Interviewer: The target is a chaperonin from a Euryarchaeota archaeon, possibly one domain of it.

Target sequence: MRVLGNNVLVTQAEAETTTAGGIILQNDISSGNKPAVVISYGNGEEVTKMQLVAENKVFLDWSKSMPVELDGLKCAVIDCQHIKLIIE

Starting nanobody: EVQLVESGGGVVQPGGSLRLSCVASRISIRKRAMAWYRQTPGNQRDWLATILSEDIKTYADSVKGRFTVSRDNAKNTVYLQMNSLRPEDTALYYCRDSISDYWGQGTLVTVSS

Backbone model:
């Protein structure tokens, strides 16, 4: 699998939420209050300038992402222009 | 070129345990998604488990609670701890680097009563 152009492949850590009553609140990768984790990225000029490395954490506009599944992981592909912050 | 070598397979009785290893070369596993699959003859490979970090792991429902994926970055090795083995777990087990799409040769696990 190869990420194309200025795209970035990310995942969000699976969030497990259990209330006092034992109810598990399922969270999707679209949760905007947690960073996404970089898995891979393309070789485009703009994404290369960002100097990303795997496991970098980023905040992004999830509404611009395309959901994908990678080996059981819920992931998303997004153009690097929609990444707003990098946590190094 | 990337090489993945699985080991640790063998013959075990039902209820037994095995620990599989996957040694990688020419890539660093610490910053990659690594996955385990298994295959029986005539069937497609079934996904079992994926590890991105010690905090980010996911499992197929069929093995959740029995199998644990882990890694040792110093040895560049991914492990699959398999407990409470059943005859249905008999298969050829593979690891892969989900980014480069490389498959290892596999290690055979036989669970026989």
């Amino acid at each position: 699998m190869r990420v194309l152009g200025n795209n970035v492949l990310v995942t969000q850590a699976e969030a497990e939420t259990t209330t006092a009553g034992g109810i598990i609140l399922q969270n999707d990768i679209s949760s905007g209050n947690k960073p996404a984790v970089v898995i891979s990225y393309g070789n485009g000029e703009e994404v290369t300038k960002m100097q990303l490395v795997a496991e970098n954490k980023v905040f992004l506009d999830w509404s611009k992402s395309m959901p994908v599944e990678l080996d059981g992981l819920k992931c998303a592909v997004i153009d690097c222009q929609h990444i707003k912050l990098i946590i190094e | 070129e990337v090489q993945l070598v699985e080991s640790g397979g063998g013959v075990v009785q039902p209820g037994g345990s095995l620990r599989l290893s996957c040694v990688a070369s020419r890539i660093s596993i610490r910053k990659r998604a690594m996955a385990w699959y298994r295959q029986t003859p005539g069937n497609q490979r079934d996904w079992l488990a994926t590890i991105l970090s010690e905090d980010i792991k996911t499992y197929a429902d069929s093995v959740k609670g029995r199998f644990t994926v882990s890694r040792d970055n110093a040895k560049n090795t991914v492990y699959l701890q398999m407990n409470s083995l059943r005859p249905e777990d008999t298969a050829l087990y593979y690891c892969r680097d989900s980014i480069s799409d490389y498959w290892g040769q596999g290690t055979l696990v036989t669970v026989s009563s």

Every structure and every verdict discussed here comes from computer prediction; nothing has been measured at the bench. What does T50D change?

Designer: Numbering is sequential along each chain. Thr50 sits in the binder's CDR2, where its side chain hydrogen-bonds to the backbone of the target's Asp71 and packs against the target's Leu73. The substitution is predicted to destabilize the complex, so the starting design stays the running best. The model offers no pose firm enough to read new contacts from. A likely factor is charge: an acid now sits beside the target's own Asp71.

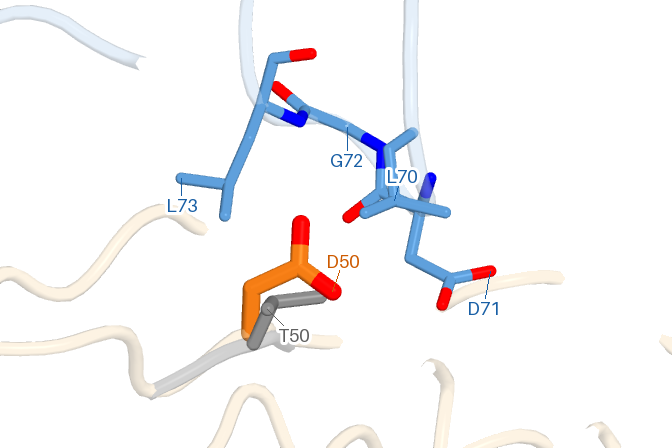
T50D, with the old side chain in gray, the new one in orange and the target's Leu70, Asp71, Gly72 and Leu73 in blue, laid onto the earlier pose. Throughout, dashed lines are the polar contacts of just the one model drawn; the discussion ignores those that don't recur across predictions.

Interviewer: And S98T, in CDR3?

Designer: Ser98 only grazes the target's Met1 and Asp71. The candidate scores level with the running best, which is kept. Its pose is too uncertain to say what Thr98 touches. The change adds one methyl group at a spot with little contact, which may be why little happens.

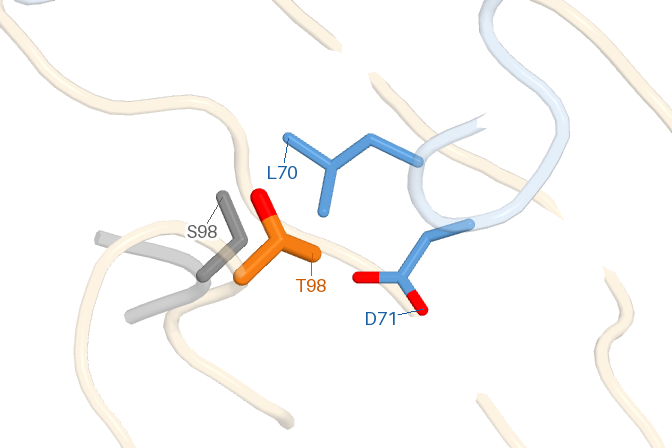
S98T beside the target's Leu70 and Asp71.

Interviewer: Next door is I99L. What does that residue do?

Designer: Ile99 packs on the target's Ile39, and its backbone hydrogen-bonds with the backbone of the target's Met1. In silico, I99L outperforms the running best and replaces it. Leu99 keeps the backbone bond but now packs on the target's Met1 and Leu70. The two side chains are equally greasy and equal in size, so the gain probably comes from the differently branched chain reaching different neighbors. Nearby, the binder's Leu52 picks up the target's Leu73 while Thr50 loses it.

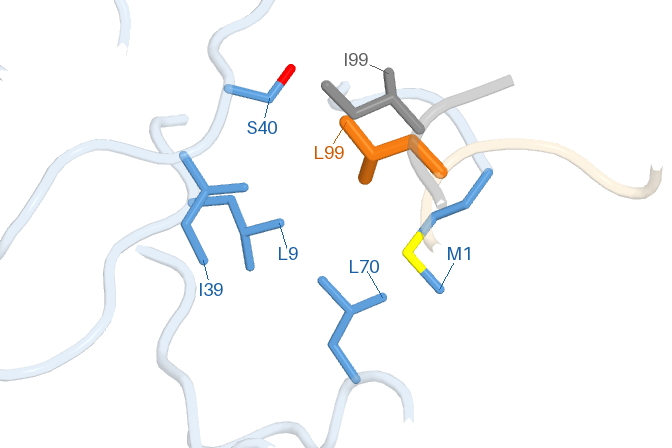
I99L near the target's Met1, Leu9, Ile39, Ser40 and Leu70.

Interviewer: With Leu99 in place, T50N puts a neutral side chain at position 50.

Designer: Thr50 still hydrogen-bonds to the backbone of the target's Asp71. This candidate scores below the running best and is dropped. Yet Asn50 bonds to the backbone of both Leu70 and Asp71 on the target and packs on Leu73. The contacts alone don't explain the loss, though the pose shifts. Asn carries no charge, so charge can't be the whole story at this position.

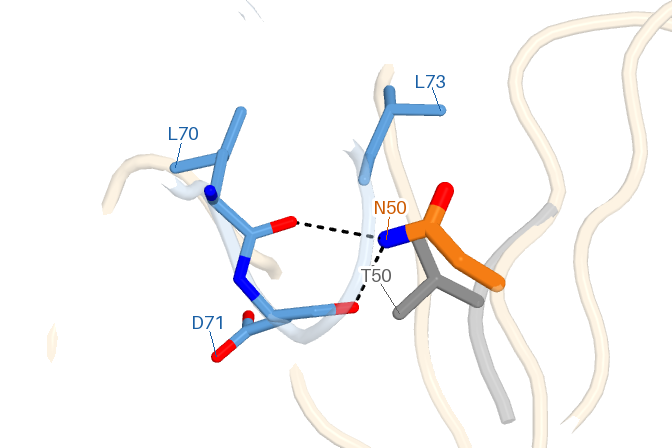
T50N near the target's Leu70, Asp71 and Leu73.

Interviewer: Three substitutions together: K31R in CDR1, I56V in CDR2 and S98T in CDR3.

Designer: Lys31 packs on the target's Ala54 and Ile56 on its Val37. Ser98, now better engaged, packs on the target's Leu70 and Asp71 and hydrogen-bonds to Asp71. The trio underperforms the running best, which stands. Arg31 spreads over the target's Val53, Ala54 and Glu55, but Val56 has only glancing contacts and Thr98 loses its hydrogen bond. The binder's Leu52 also lets go of the target's Ile39 and Leu73, and Leu99 of Leu70. Lost greasy packing may be the cost, but the trio can't show which substitution is to blame.

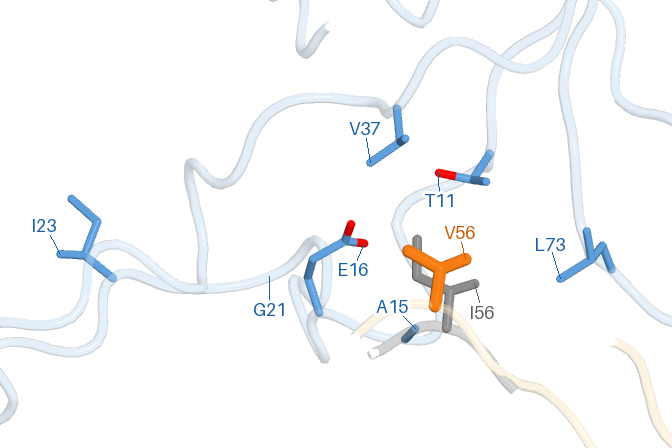
I56V, from the triple candidate, near the target's Thr11, Ala15, Glu16, Gly21, Ile23, Val37 and Leu73.

Interviewer: What about I56V and S98T again, this time with T58K?

Designer: Thr58, also in CDR2, packs on the target's Leu73; Ile56 and Ser98 have the contacts just described. The combination is predicted to destabilize the complex relative to the running best, and isn't carried forward. With no reliable pose, the cause stays open.

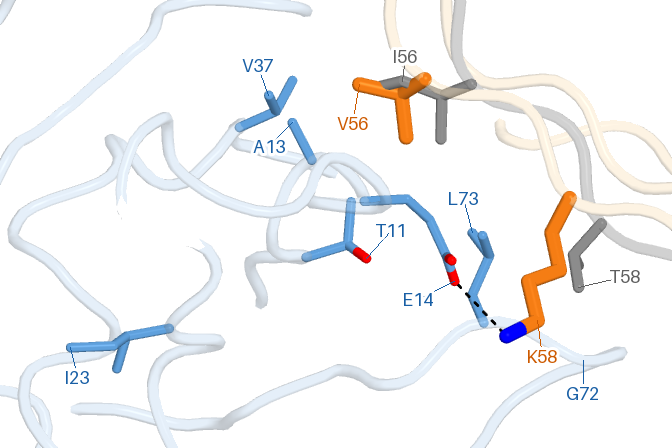
I56V and T58K near the target's Thr11, Ala13, Glu14, Ile23, Val37, Gly72 and Leu73.

Interviewer: K31R by itself?

Designer: Lys31 rests on the target's Ala54. Alone, the substitution makes no real difference in the predictions, and the running best is unchanged. Arg31 also reaches the target's Glu55, while the binder's Leu52 loses Leu73. Both side chains are long and positively charged, which probably explains the tie.

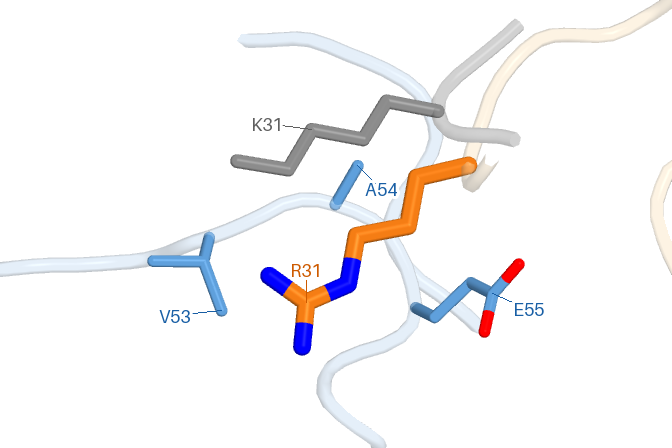
K31R near the target's Val53, Ala54 and Glu55.

Interviewer: T58K by itself?

Designer: Thr58 packs on the target's Leu73. The lone lysine scores below the running best and is set aside. Lys58 comes only loosely near the target's Glu16, Gly72 and Leu73, while Leu52 loses Leu73 and Leu99 loses Leu70. Perhaps a charge that finds no firm partner can't repay the lost greasy contact.

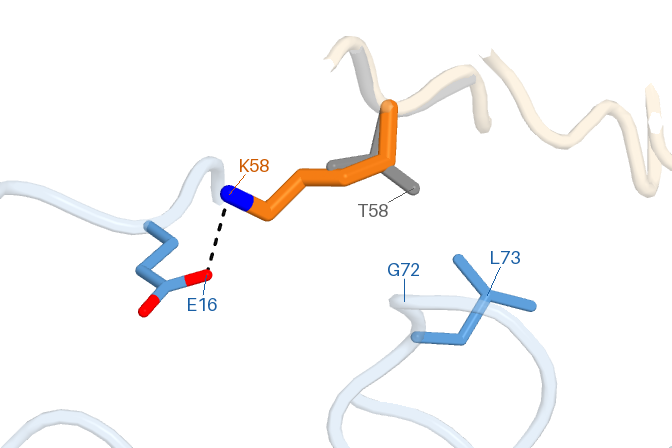
T58K near the target's Glu16, Gly72 and Leu73, with the old binder laid onto the new pose.

Interviewer: Another trio: A33V in CDR1, K57S in CDR2 and L99W in CDR3.

Designer: Ala33 lightly touches the target's Leu70, Lys57 has no steady contact, and Leu99 holds Met1 and Leu70. Together they underperform in silico, leaving the running best in place. The binder adopts a different pose: Trp99 packs on the target's Thr11, Gln12, Ala13, Pro35, Ala36 and Val37, and Val33 on its Leu73. The bulk of tryptophan may force the move, though the three substitutions aren't separated.

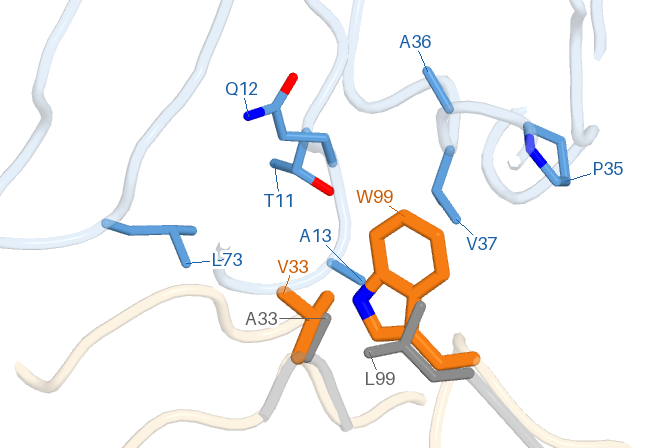
L99W and A33V near the target's Thr11, Gln12, Ala13, Pro35, Ala36, Val37 and Leu73, with the old binder laid onto the new pose.

Interviewer: T50N returns with T58D and R96Y.

Designer: Thr50 bonds to the backbone of the target's Asp71, Thr58 packs on its Leu73, and Arg96, in CDR3, forms a salt bridge with Asp71. The candidate scores far below the running best and is rejected. No dependable pose emerges. Swapping arginine for tyrosine removes the positive charge facing Asp71, a plausible contributor, but the three changes share the blame.

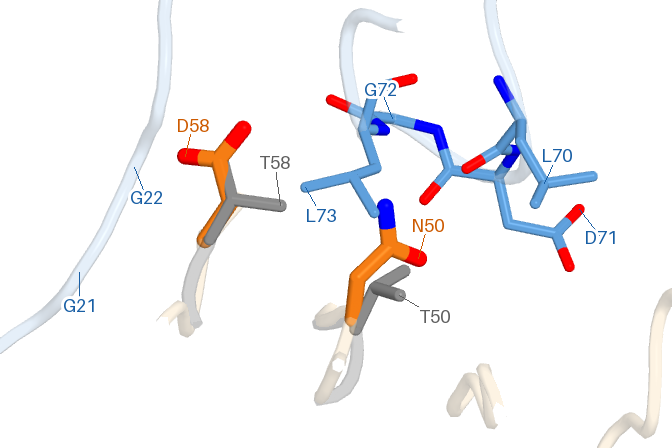
T58D and T50N near the target's Gly21, Gly22, Leu70, Asp71, Gly72 and Leu73, laid onto the earlier pose.

Interviewer: S98T alone, now beside Leu99?

Designer: Ser98 packs on the target's Leu70 and Asp71 and hydrogen-bonds to Asp71. Here the substitution is predicted to destabilize the complex, so serine stays in the running best. Thr98 keeps the packing without the hydrogen bond. Leu52 loses the target's Ile39 and Leu73, and Leu99 loses Leu70, just as in the trio with K31R and I56V. The extra methyl may crowd these neighbors.

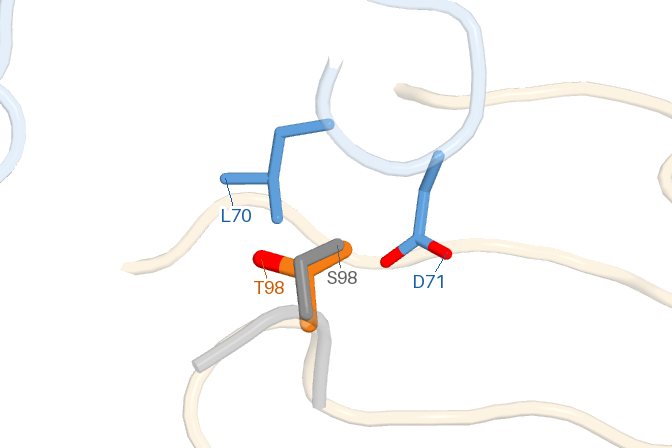
S98T, made in the Leu99 background, near the target's Leu70 and Asp71.

Interviewer: I56L, K57Q and L99S?

Designer: Ile56 packs on the target's Val37, Lys57 touches nothing steadily, and Leu99 packs on Met1 and Leu70. This trio falls far below the running best, which is retained. The new contacts can't be read with any confidence. Small, polar serine probably gives up the greasy packing at 99, but the trio doesn't prove that.

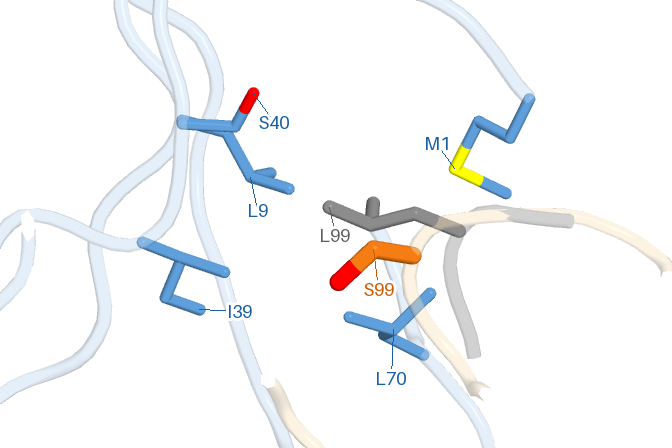
L99S near the target's Met1, Leu9, Ile39, Ser40 and Leu70, laid onto the earlier pose.

Interviewer: D55L, in CDR2, removes an acid.

Designer: Asp55 only brushes the target's Glu14. The candidate underperforms, and Asp55 stays. The pose changes, leaving Leu55 barely near the target's Asp71. Moving an acid away from Glu14 might have been expected to help; the contacts don't explain why it doesn't.

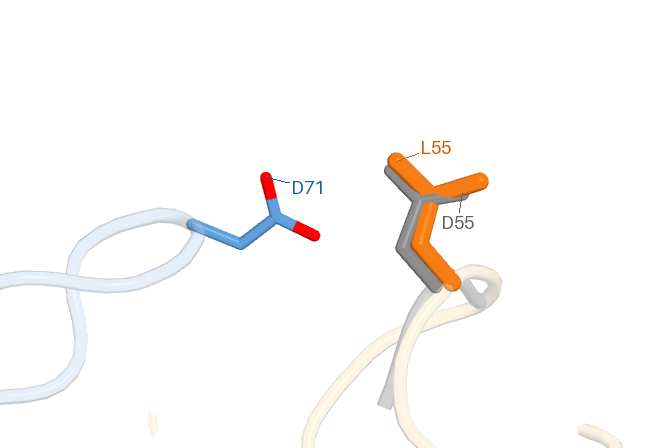
D55L near the target's Asp71, with the old binder laid onto the new pose.

Interviewer: A33L joins I56V and T58K.

Designer: Ala33 scarcely meets the target's Leu70, while Ile56 packs on Val37 and Thr58 on Leu73. Together they are predicted to stabilize the complex, and this becomes the running best. Leu33 packs on the target's Ile39, Leu70 and Leu73, Val56 keeps Val37, and Lys58 now packs on Glu16, which also gains a salt bridge from the binder's Lys64. A larger greasy side chain at 33 and positive charge near Glu16 are the likely benefits, though their shares aren't separated.

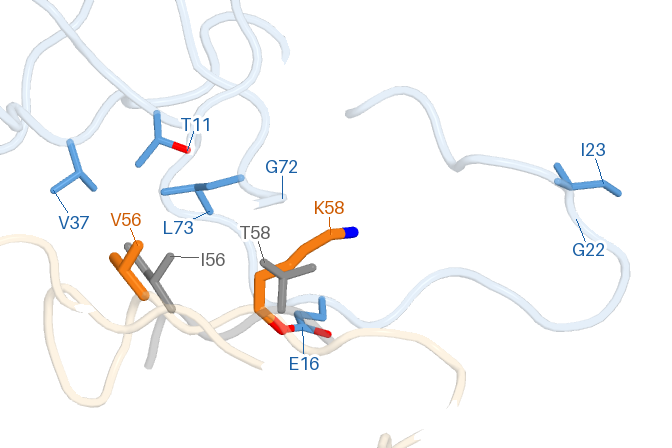
I56V and T58K near the target's Thr11, Glu16, Gly22, Ile23, Val37, Gly72 and Leu73.

Interviewer: On that background, V56P?

Designer: Val56 packs on the target's Val37. Proline scores far below the running best and is discarded. Pro56 hardly meets Thr11 and Val37, and Leu99 loses both Met1 and Leu70. Proline's rigid ring probably disturbs the loop.

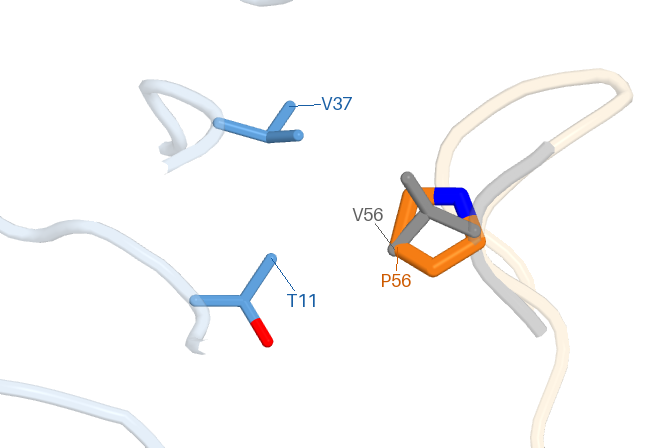
V56P near the target's Thr11 and Val37.

Interviewer: And L33E?

Designer: Leu33 packs on the target's Ile39, Leu70 and Leu73. Glutamate is predicted to destabilize the complex strongly, so leucine remains. No trustworthy pose results. A negative charge is likely a poor fit among those greasy residues.

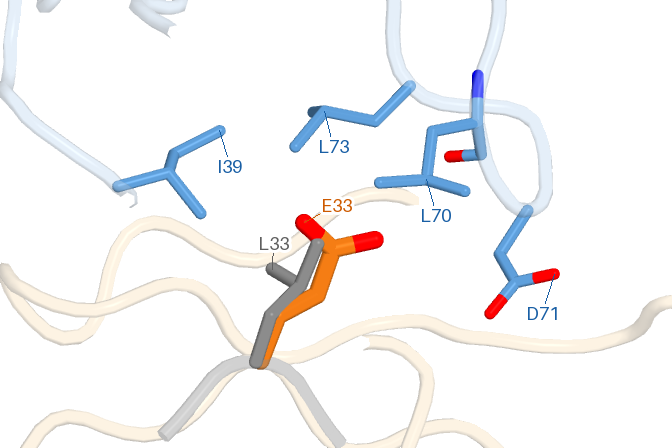
L33E near the target's Ile39, Leu70, Asp71 and Leu73, laid onto the earlier pose.

Interviewer: S98T once more, now with Leu33, Val56 and Lys58 present.

Designer: Ser98 packs on the target's Leu70 and hydrogen-bonds to Asp71. This time the substitution outperforms the running best and is carried forward. Thr98 keeps the hydrogen bond and packs on Asp71, although Leu33 and Leu99 both lose Leu70. Keeping that bond may matter, but the contacts don't fully account for the gain.

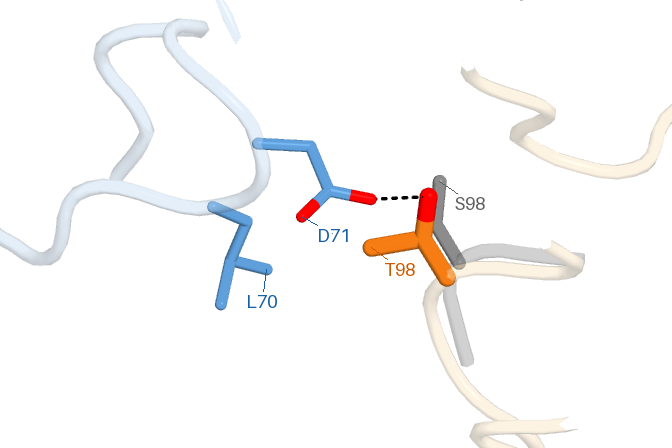
S98T, made with Leu33, Val56 and Lys58 present, near the target's Leu70 and Asp71.

Interviewer: What does S28I do, in CDR1?

Designer: Ser28 has no steady contact with the target. The candidate is on a par with the running best, which keeps its serine. Ile28 doesn't touch the target either, which fits the lack of effect.

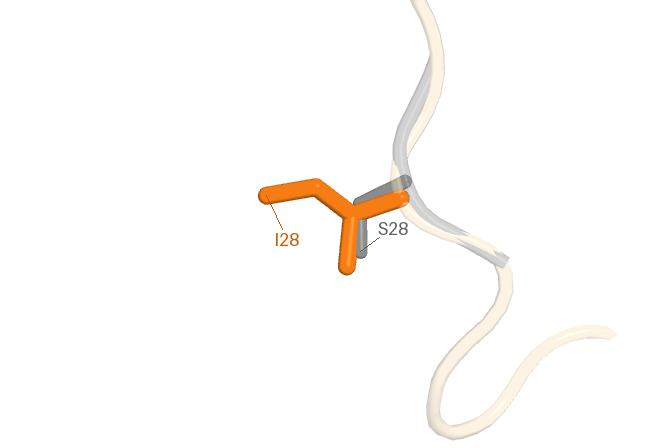
S28I, with no target residue close enough to draw.

Interviewer: So which design comes out on top?

Designer: The one carrying I99L, A33L, I56V, T58K and S98T. It scores far above the starting design, with moderate confidence in its predicted interface.

Best design: EVQLVESGGGVVQPGGSLRLSCVASRISIRKRLMAWYRQTPGNQRDWLATILSEDVKKYADSVKGRFTVSRDNAKNTVYLQMNSLRPEDTALYYCRDTLSDYWGQGTLVTVSS

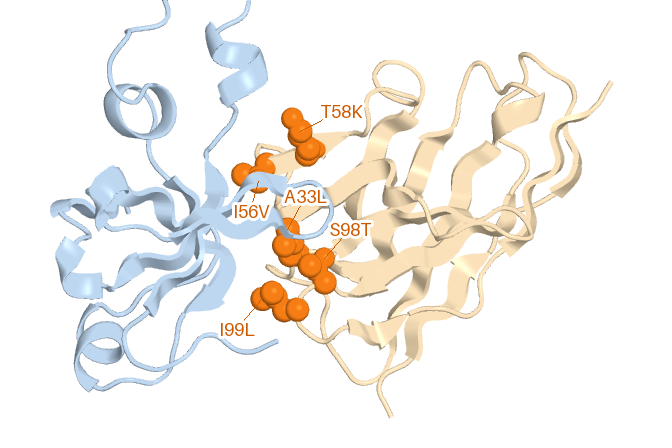
The whole complex, with the target in pale blue, the binder in pale orange and the side chains that differ from the start as orange spheres.

Interviewer: What does this target want from a binder?

Designer: The predictions favor a polar and positive grip on the target's Asp71, surrounded by greasy packing. Arg96 supplies the positive charge, Thr98 a hydrogen bond, and Tyr37, Trp47 and Thr50 further hydrogen bonds. Keep threonine at 50: Asp and Asn both score worse alone.

Position 33 favors a large greasy side chain against Ile39 and Leu73, and an acid there is strongly disfavored. The clearest hint is that the best design equals the failed I56V, T58K and S98T candidate plus A33L. Position 99 favors leucine, near Met1 and Leu9; isoleucine scores lower, and Trp and Ser fail in mixed candidates. At 56, valine works against Val37, while proline does badly.

Positive charge suits the acidic patches: Lys58 and Lys64 pair with Glu16, and Arg71 with Glu55. But T58K loses when made alone, and S98T changes from neutral to worse to better as its surroundings change. So retest a substitution when its neighbors change. Asp55 is best left alone, despite its like charge near Glu14, since leucine there scores worse.